# Editing a nanobody against fluorescence recovery protein

Fluorescence recovery protein is a small, largely helical bacterial protein. The site studied here combined helical surfaces with a short loop.

Target sequence: MADLRWSHSEKEVARAAFDAALSRELAAIRKESVAMLERSATSVEVWQVHDFLSEKRDEVDRKYDYRYSVLISVFGRLLHEGWLNETDLTGISPEKLQLIQRSAAAWEKVDA

Starting nanobody: EVQLVESGGGVVQPGGSLRLSCAASGSTFSFYIKAWYRQAPGKQRELVALINIAGGIKSADSVKGRFTISRVNAKDTVYLQMNSLRPEDTALYYCYMKRTGSRRTQEYWGQGTLVTVSS

Predicted starting complex, target first:
Amino acid sequence: MADLRWSHSEKEVARAAFDAALSRELAAIRKESVAMLERSATSVEVWQVHDFLSEKRDEVDRKYDYRYSVLISVFGRLLHEGWLNETDLTGISPEKLQLIQRSAAAWEKVDA
Amino acid sequence: EVQLVESGGGVVQPGGSLRLSCAASGSTFSFYIKAWYRQAPGKQRELVALINIAGGIKSADSVKGRFTISRVNAKDTVYLQMNSLRPEDTALYYCYMKRTGSRRTQEYWGQGTLVTVSS
Repeated sequence: MADLRWSHSEKEVARAAFDAALSRELAAIRKESVAMLERSATSVEVWQVHDFLSEKRDEVDRKYDYRYSVLISVFGRLLHEGWLNETDLTGISPEKLQLIQRSAAAWEKVDA
Repeated sequence: EVQLVESGGGVVQPGGSLRLSCAASGSTFSFYIKAWYRQAPGKQRELVALINIAGGIKSADSVKGRFTISRVNAKDTVYLQMNSLRPEDTALYYCYMKRTGSRRTQEYWGQGTLVTVSS
């Protein structure tokens, strides 16, 4: 697993997918923050927005780790959480896609 | 205080169409996947269609090509367009929203809207 090679074209796909997922999550954080501020406009509860952003910053910093040795696991988590689609990974080798899907399946799965 | 309210169910003839909607109240659901489930009498509840936060869609094979899940930009409203309805689609349809990526799973279910397909 630490021995997986990423071709130049695969690295381009990986970077784009990683950045897309991050952008989607940051957009969701922004929208939630605005909603929280609107709800708390008349009280000192504005500091709950600070606490929320601090927690999310720590979470994002830990989750979005762009090292090739861990990208299979990172993409597996992002796929499971819904920040990434399989179509975002078009161009990644079938072998890597299978590993990413297996990693995603290892997370808690919502059964229909 | 969070509620999911479904609407759009009813009685329709085979081949007909219905559009279900689900409105969420209380808070934004920007971190939530959204889905429709159904449960026919005497059967287990099954996933019908799901849309994740990135816009990826998953549908049950039995409804593929006939049912379409969608959402509006506010992300607190989700729809199920049901076309070419069949008697076996008769069921109680539930709106479902789940937060992903949290150690504490937060899930919300609507009360259900009945869809009856009969001749």

Residues are numbered sequentially along each chain, not by an antibody scheme. The nanobody's CDR1 lay against the target's helical residues Ala28, Ile29 and Glu32, CDR2 met the loop from Gly82 to Asn85, and CDR3 reached Glu81. Every structure and binding effect below is a model's educated guess, not a measurement. Each step edited the template, meaning the best design so far, and was compared with it.

Step 1. N52Q+G101Y changed CDR2's Asn52, which lay on target Gly82 and hydrogen-bonded to Asn85, and CDR3's Gly101, which grazed target Glu59, Arg77 and Glu81. Computed binding went down sharply, and the model found no reliable pose. Glutamine's extra carbon may have misplaced the amide, or tyrosine may have been too bulky.

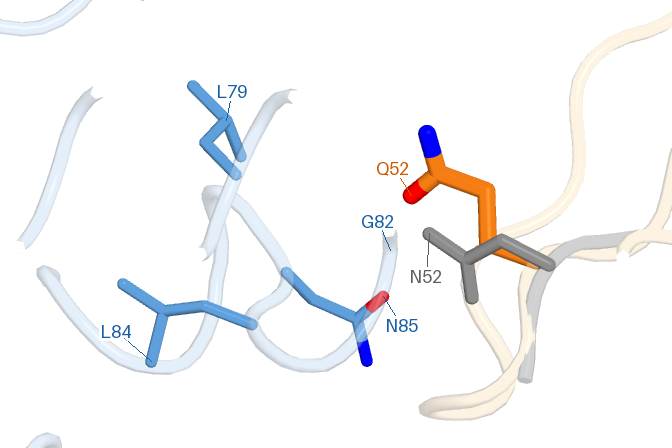
N52Q near Leu79, Gly82, Leu84 and Asn85, with the old side chain gray, the new one orange and target residues blue. Throughout, dashed lines are the polar contacts of just the one model drawn; the text counts only contacts that most of the models share.

Step 2. S30P+K98R replaced CDR1's Ser30, resting on target Ala28, and CDR3's Lys98, in faint contact with target Glu108. The pair was predicted to destabilize the complex severely, leaving no trustworthy placement. Proline restricts the backbone and could have distorted CDR1, though the arginine cannot be cleared.

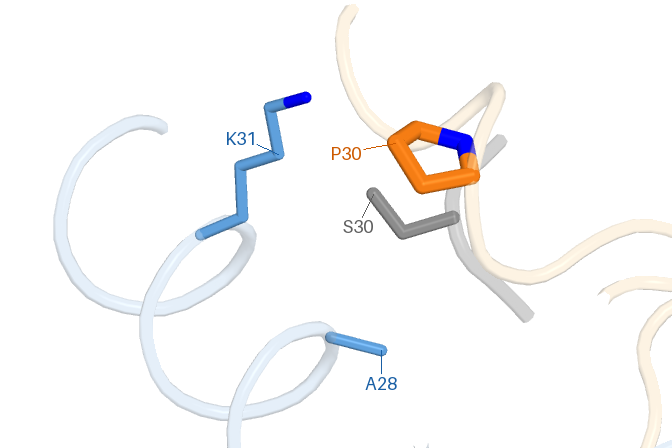
S30P with target Ala28 and Lys31.

Step 3. S30G+I53T removed the serine side chain beside target Ala28 and altered CDR2's Ile53, which sat against target Gly82 and Trp83. By the model, this variant was far less likely to bind, and its position was uncertain. Both edits took away contact surface, and threonine is probably a poorer partner for a tryptophan ring.

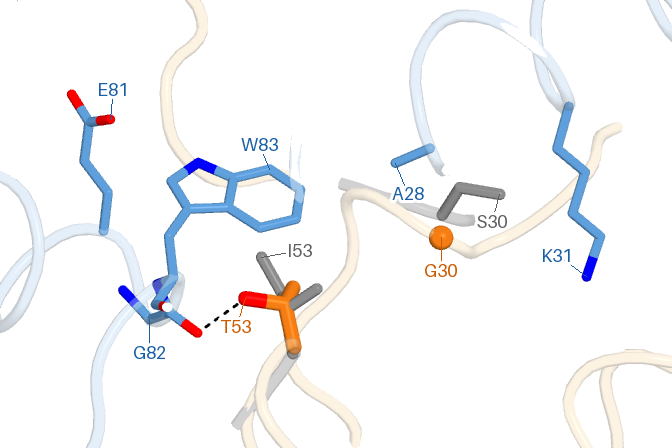
I53T and S30G with target Ala28, Lys31, Glu81, Gly82 and Trp83.

Step 4. F31G+N52Q paired the earlier edit of Asn52, by the target loop, with one at CDR1's Phe31, nestled among target Ala28, Ile29, Glu32, Phe52, Lys56 and Trp83. It came out far behind in the prediction, without a settled pose. Glycine would leave that partly hydrophobic pocket empty, although N52Q may have contributed.

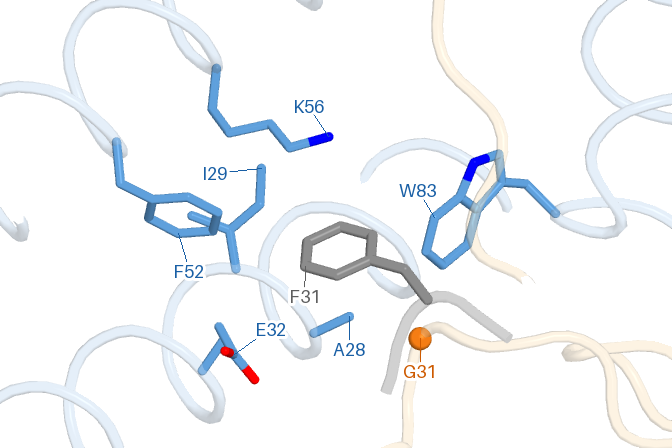
F31G with target Ala28, Ile29, Glu32, Phe52, Lys56 and Trp83.

Step 5. F31L+T105D put leucine in place of the same pocket-filling phenylalanine and changed CDR3's Thr105, which had no regular target contact. The combination was computed to be highly unfavorable, with no dependable binding geometry. Hydrophobicity alone may not replace a flat ring beside target Phe52 and Trp83, but the added negative charge could also have hurt.

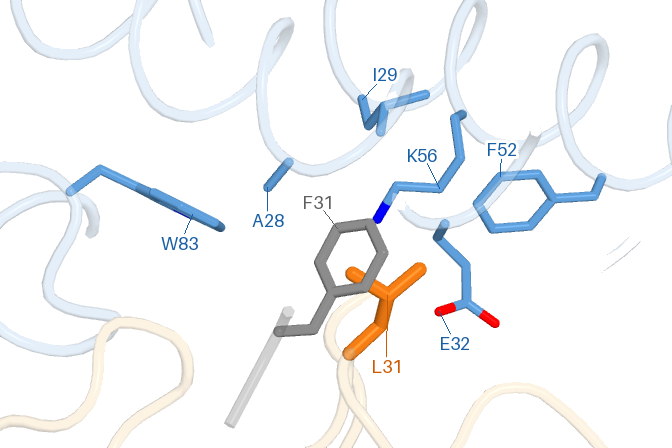
F31L with target Ala28, Ile29, Glu32, Phe52, Lys56 and Trp83.

Step 6. S30Y+T100S enlarged Ser30, next to target Ala28, and trimmed CDR3's Thr100, next to target Glu81. Computed binding went up, and this became the template. Tyr30 spread across Ala28, Lys31 and Glu32, while Ser100 stayed on Glu81. A ring lying over the carbon chains of charged residues is a plausible source of the gain, though neither edit was tried alone.

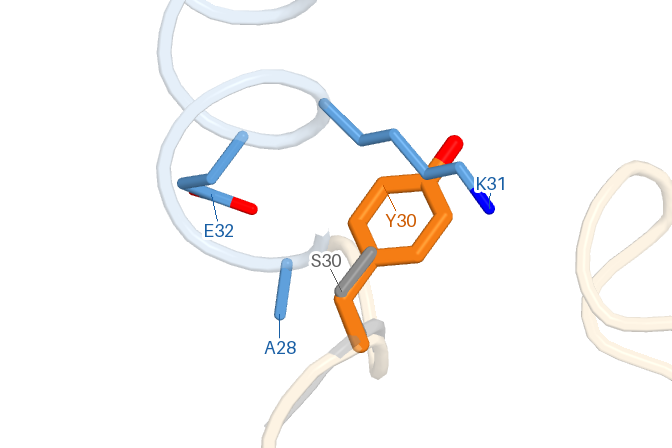
S30Y with target Ala28, Lys31 and Glu32.

Step 7. Y30S+I53V reverted Tyr30, which covered target Ala28, Lys31 and Glu32, and shortened Ile53, which touched target Trp83 and made a backbone hydrogen bond with Gly82. The prediction put it far behind, with no convincing pose. Ser30 had been tolerated in the starting design, so the valine, or shrinking both contacts together, was a likely cause.

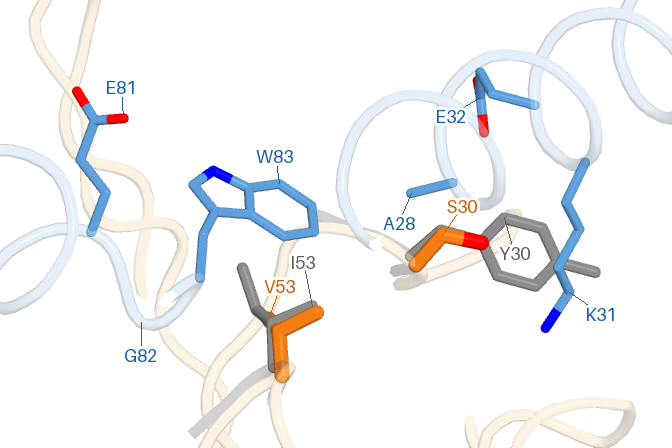
Y30S and I53V with target Ala28, Lys31, Glu32, Glu81, Gly82 and Trp83.

Step 8. I33F+G56S changed CDR1's Ile33, which brushed target Glu81 and Gly82, and CDR2's Gly56, whose backbone hydrogen-bonded to target Asn85. The edits were predicted to destabilize the complex, and the nanobody shifted. Phe33 reached target His80 and the binder's Asn52 and Ile53 picked up Glu81, but Ser56 made no lasting contact. Meanwhile, Thr28 lost its hydrogen bond to target Glu32, and Tyr30 left Ala28 and Lys31. The new contacts apparently did not repay the looser grip on the helix.

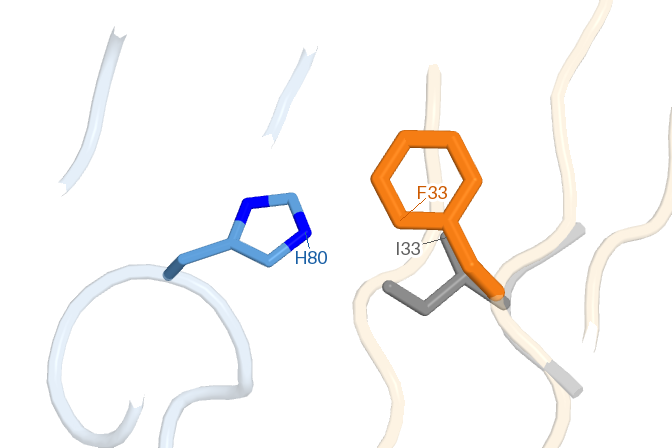
I33F with target His80, the old binder laid onto the new pose.

Step 9. I33A+I53K edited Ile33, at the fringe of target Glu81 and Gly82, and Ile53, against Gly82 and Trp83. Computed binding dropped steeply, and no clear pose emerged. Lysine may have brought charge to a spot better suited to a nonpolar group, while alanine may have left a gap beneath the binder's loops.

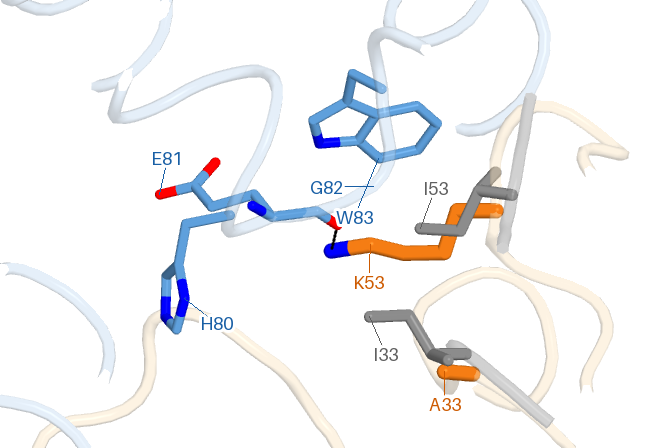
I53K and I33A with target His80, Glu81, Gly82 and Trp83.

Step 10. K34P+K58R replaced Lys34 in CDR1 and Lys58 in CDR2, neither in consistent contact with the target. This variant came out ahead in the prediction, and both edits joined the template. The new residues also stayed clear of the target, but the binder's Ser100 gained a hydrogen bond to the backbone of Glu81. An indirect change in loop shape is possible, though the contacts do not show how it would arise.

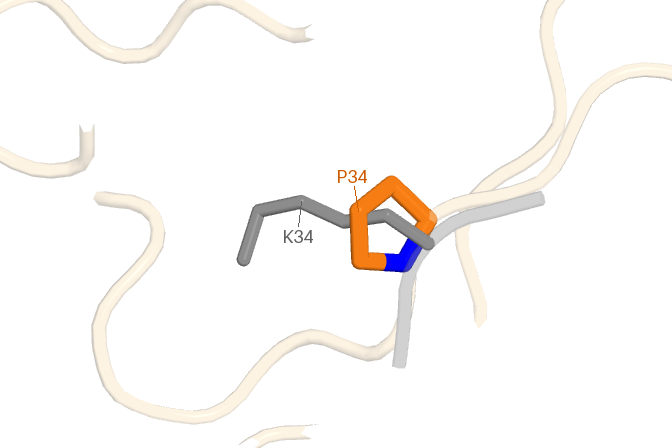
K34P, with no target residue close enough to be drawn.

Step 11. Y30M+G56P exchanged Tyr30, on target Ala28, Lys31 and Glu32, and Gly56, now only skimming target Asn85. The model judged binding much less likely and could not place the nanobody reliably. Flexible methionine may cover the helix less well than a ring, and proline may not fit a turn built around glycine.

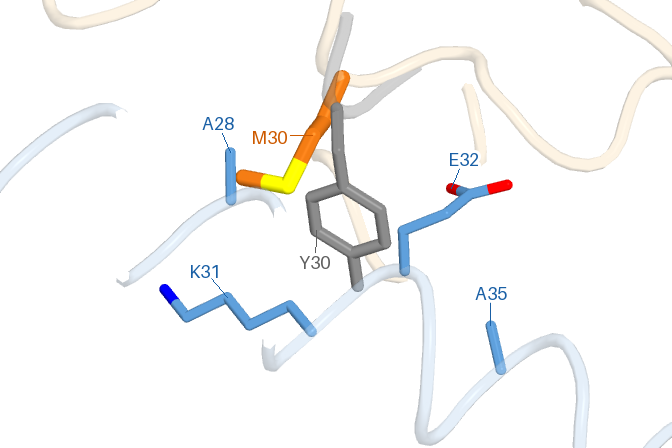
Y30M with target Ala28, Lys31, Glu32 and Ala35, the variant laid onto the earlier design's pose.

Step 12. I53V+R103K again shortened Ile53, beside target Gly82 and Trp83, and changed CDR3's Arg103, which lightly touched target Trp107, Val110 and Asp111. This was computed to be strongly unfavorable. Val53 still met Trp83 but lost the backbone hydrogen bond with Gly82, and Lys103 only grazed Asp111. The binder's Ala54 also left Trp83, while Thr28 gained contact with target Glu32. A smaller residue at 53 may have seated CDR2 poorly, though the lysine could share the blame.

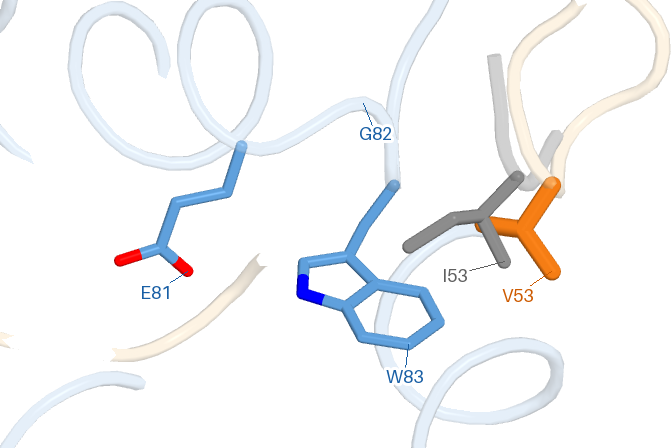
I53V with target Glu81, Gly82 and Trp83.

Step 13. I53F+T105R enlarged that same Ile53 and replaced Thr105, which by now hydrogen-bonded to the backbone of target Asp111. The pair was predicted to stabilize the complex and became the template. Phe53 kept the backbone hydrogen bond and rested on both Gly82 and Trp83, whereas Arg105 had no regular contact. The binder's Thr28 gained target Ala35, and Ala54 came off Trp83. Glycine leaves its backbone exposed, so a broad ring covering it and the neighboring tryptophan is the likelier explanation, though it was not isolated.

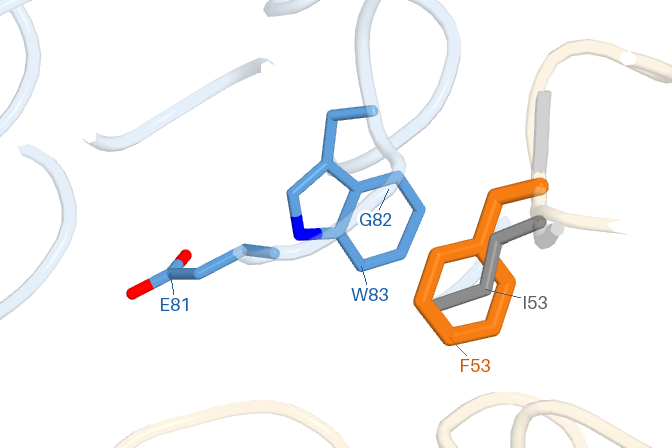
I53F with target Glu81, Gly82 and Trp83.

Step 14. T28S+N52V altered CDR1's Thr28, which hydrogen-bonded to target Glu32 and touched Ala35, and Asn52, the partner of target Gly82 and Asn85. Computed binding went down a long way. Ser28 kept its hydrogen bond but lost Ala35, and Tyr30 slipped off target Ala28. Val52 stayed on Gly82 but had no polar side chain to offer Asn85. Losses on both helix and loop probably added up.

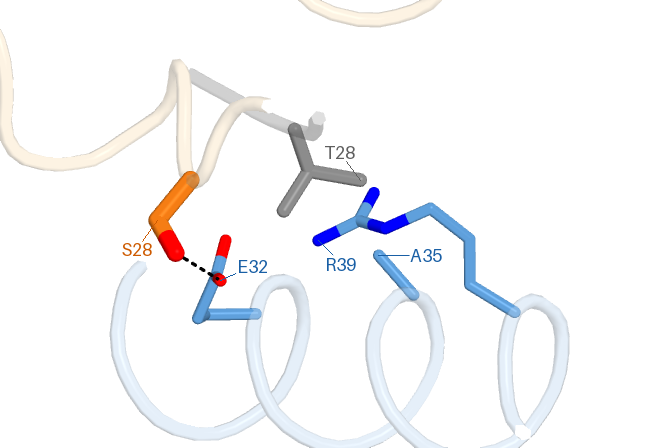
T28S with target Glu32, Ala35 and Arg39.

Step 15. R99M+G101A changed two CDR3 residues: Arg99, close to the likewise positive target Lys56, and Gly101, just touching target Glu81 and Asp111. By the model, the result was less likely to bind. Met99 had no stable contact, Ala101 kept the same faint ones, and Thr28 lost target Ala35. Removing a like-charge pairing might have been expected to help, and the contacts do not really explain the decline.

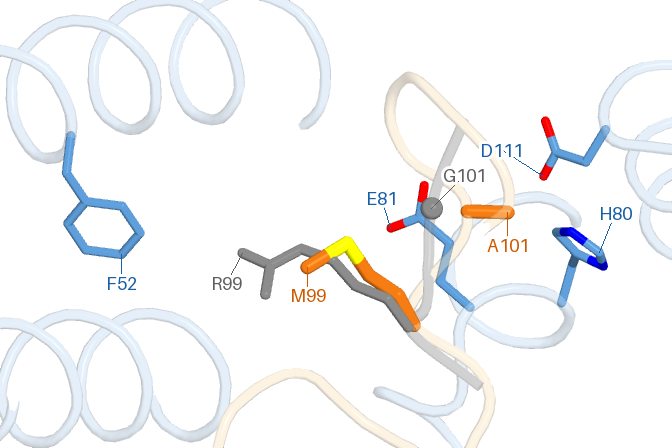
G101A and R99M with target Phe52, His80, Glu81 and Asp111.

Step 16. A54K+S102L replaced CDR2's Ala54, tucked against target Arg24 and Leu84 with backbone hydrogen bonds to Gly82 and Asn85, and CDR3's Ser102, in slight contact with target Asp111. The variant finished far behind in the prediction and had no credible pose. A long, positive lysine may have crowded this tight spot and repelled Arg24, with leucine's part unknown.

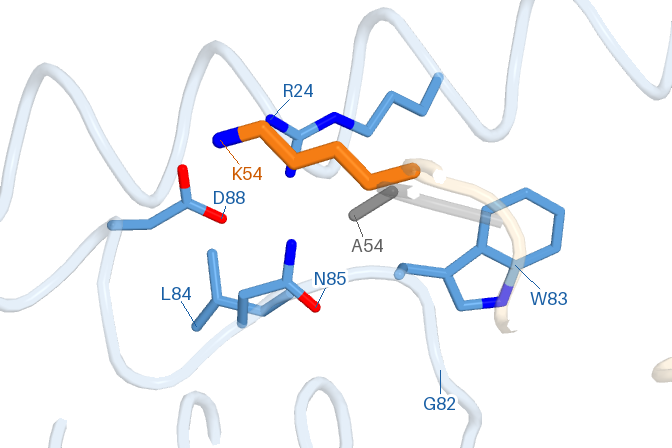
A54K with target Arg24, Gly82, Trp83, Leu84, Asn85 and Asp88, the variant laid onto the earlier design's pose.

Step 17. G55Y+S100R enlarged CDR2's Gly55, at the edge of target Asn85, and Ser100, hydrogen-bonded to the backbone of target Glu81. The edits were predicted to destabilize the complex greatly, and the pose moved. Tyr55 met target Arg24, while Arg100 lay on Trp83 and bonded to Gly82's backbone. CDR1 formed new hydrogen bonds to target Glu32 and Arg39, but the Thr28 contact with Ala35, Tyr30 with Glu32 and Asn52 with Gly82 all disappeared. The added bulk seems to have forced a poorer fit.

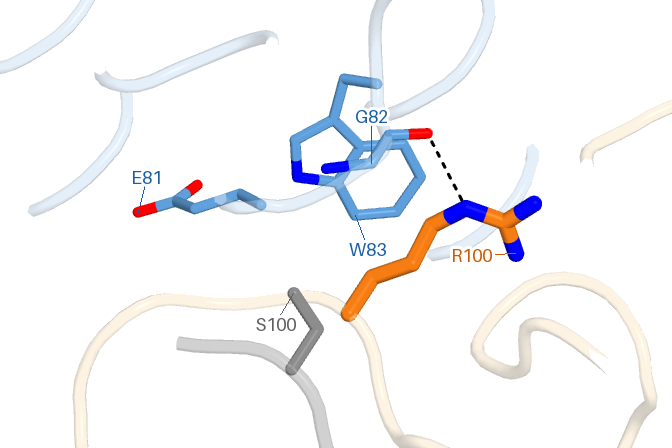
S100R with target Glu81, Gly82 and Trp83.

The best design came from step 13 and carried S30Y+K34P+I53F+K58R+T100S+T105R. It came out far ahead of the start in the prediction, with a moderately confident interface.

Final nanobody: EVQLVESGGGVVQPGGSLRLSCAASGSTFYFYIPAWYRQAPGKQRELVALINFAGGIRSADSVKGRFTISRVNAKDTVYLQMNSLRPEDTALYYCYMKRSGSRRRQEYWGQGTLVTVSS

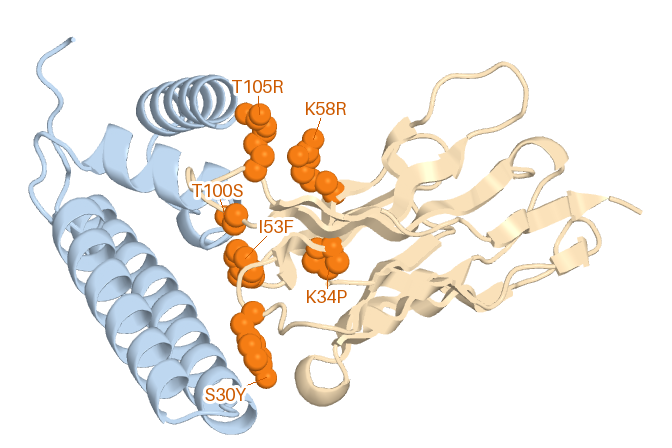
The whole final complex, with the target pale blue, the binder pale orange and side chains that differ from the start as orange spheres.

What does this target want from a binder? Edits always came in pairs, so each preference is an inference, but the predictions favored three aromatic rings: Tyr30 across the target's Ala28, Lys31 and Glu32, Phe31 in the pocket lined by Ile29, Phe52 and Trp83, and Phe53 over Gly82 and Trp83. Around these, they favored compact residues that make hydrogen bonds: Thr28 to target Glu32, Asn52 to Asn85, Ser100 to the Glu81 backbone, and Ala54 through its own backbone to Gly82 and Asn85.

The predictions argued against smaller or nonaromatic replacements at binder positions 30, 31 and 53, lysine at 53 or 54, bulk at 100, and replacing Asn52 or the glycines at 55, 56 and 101. New contacts were a poor trade in the model when the nanobody had to shift and give up its existing hold on the helix.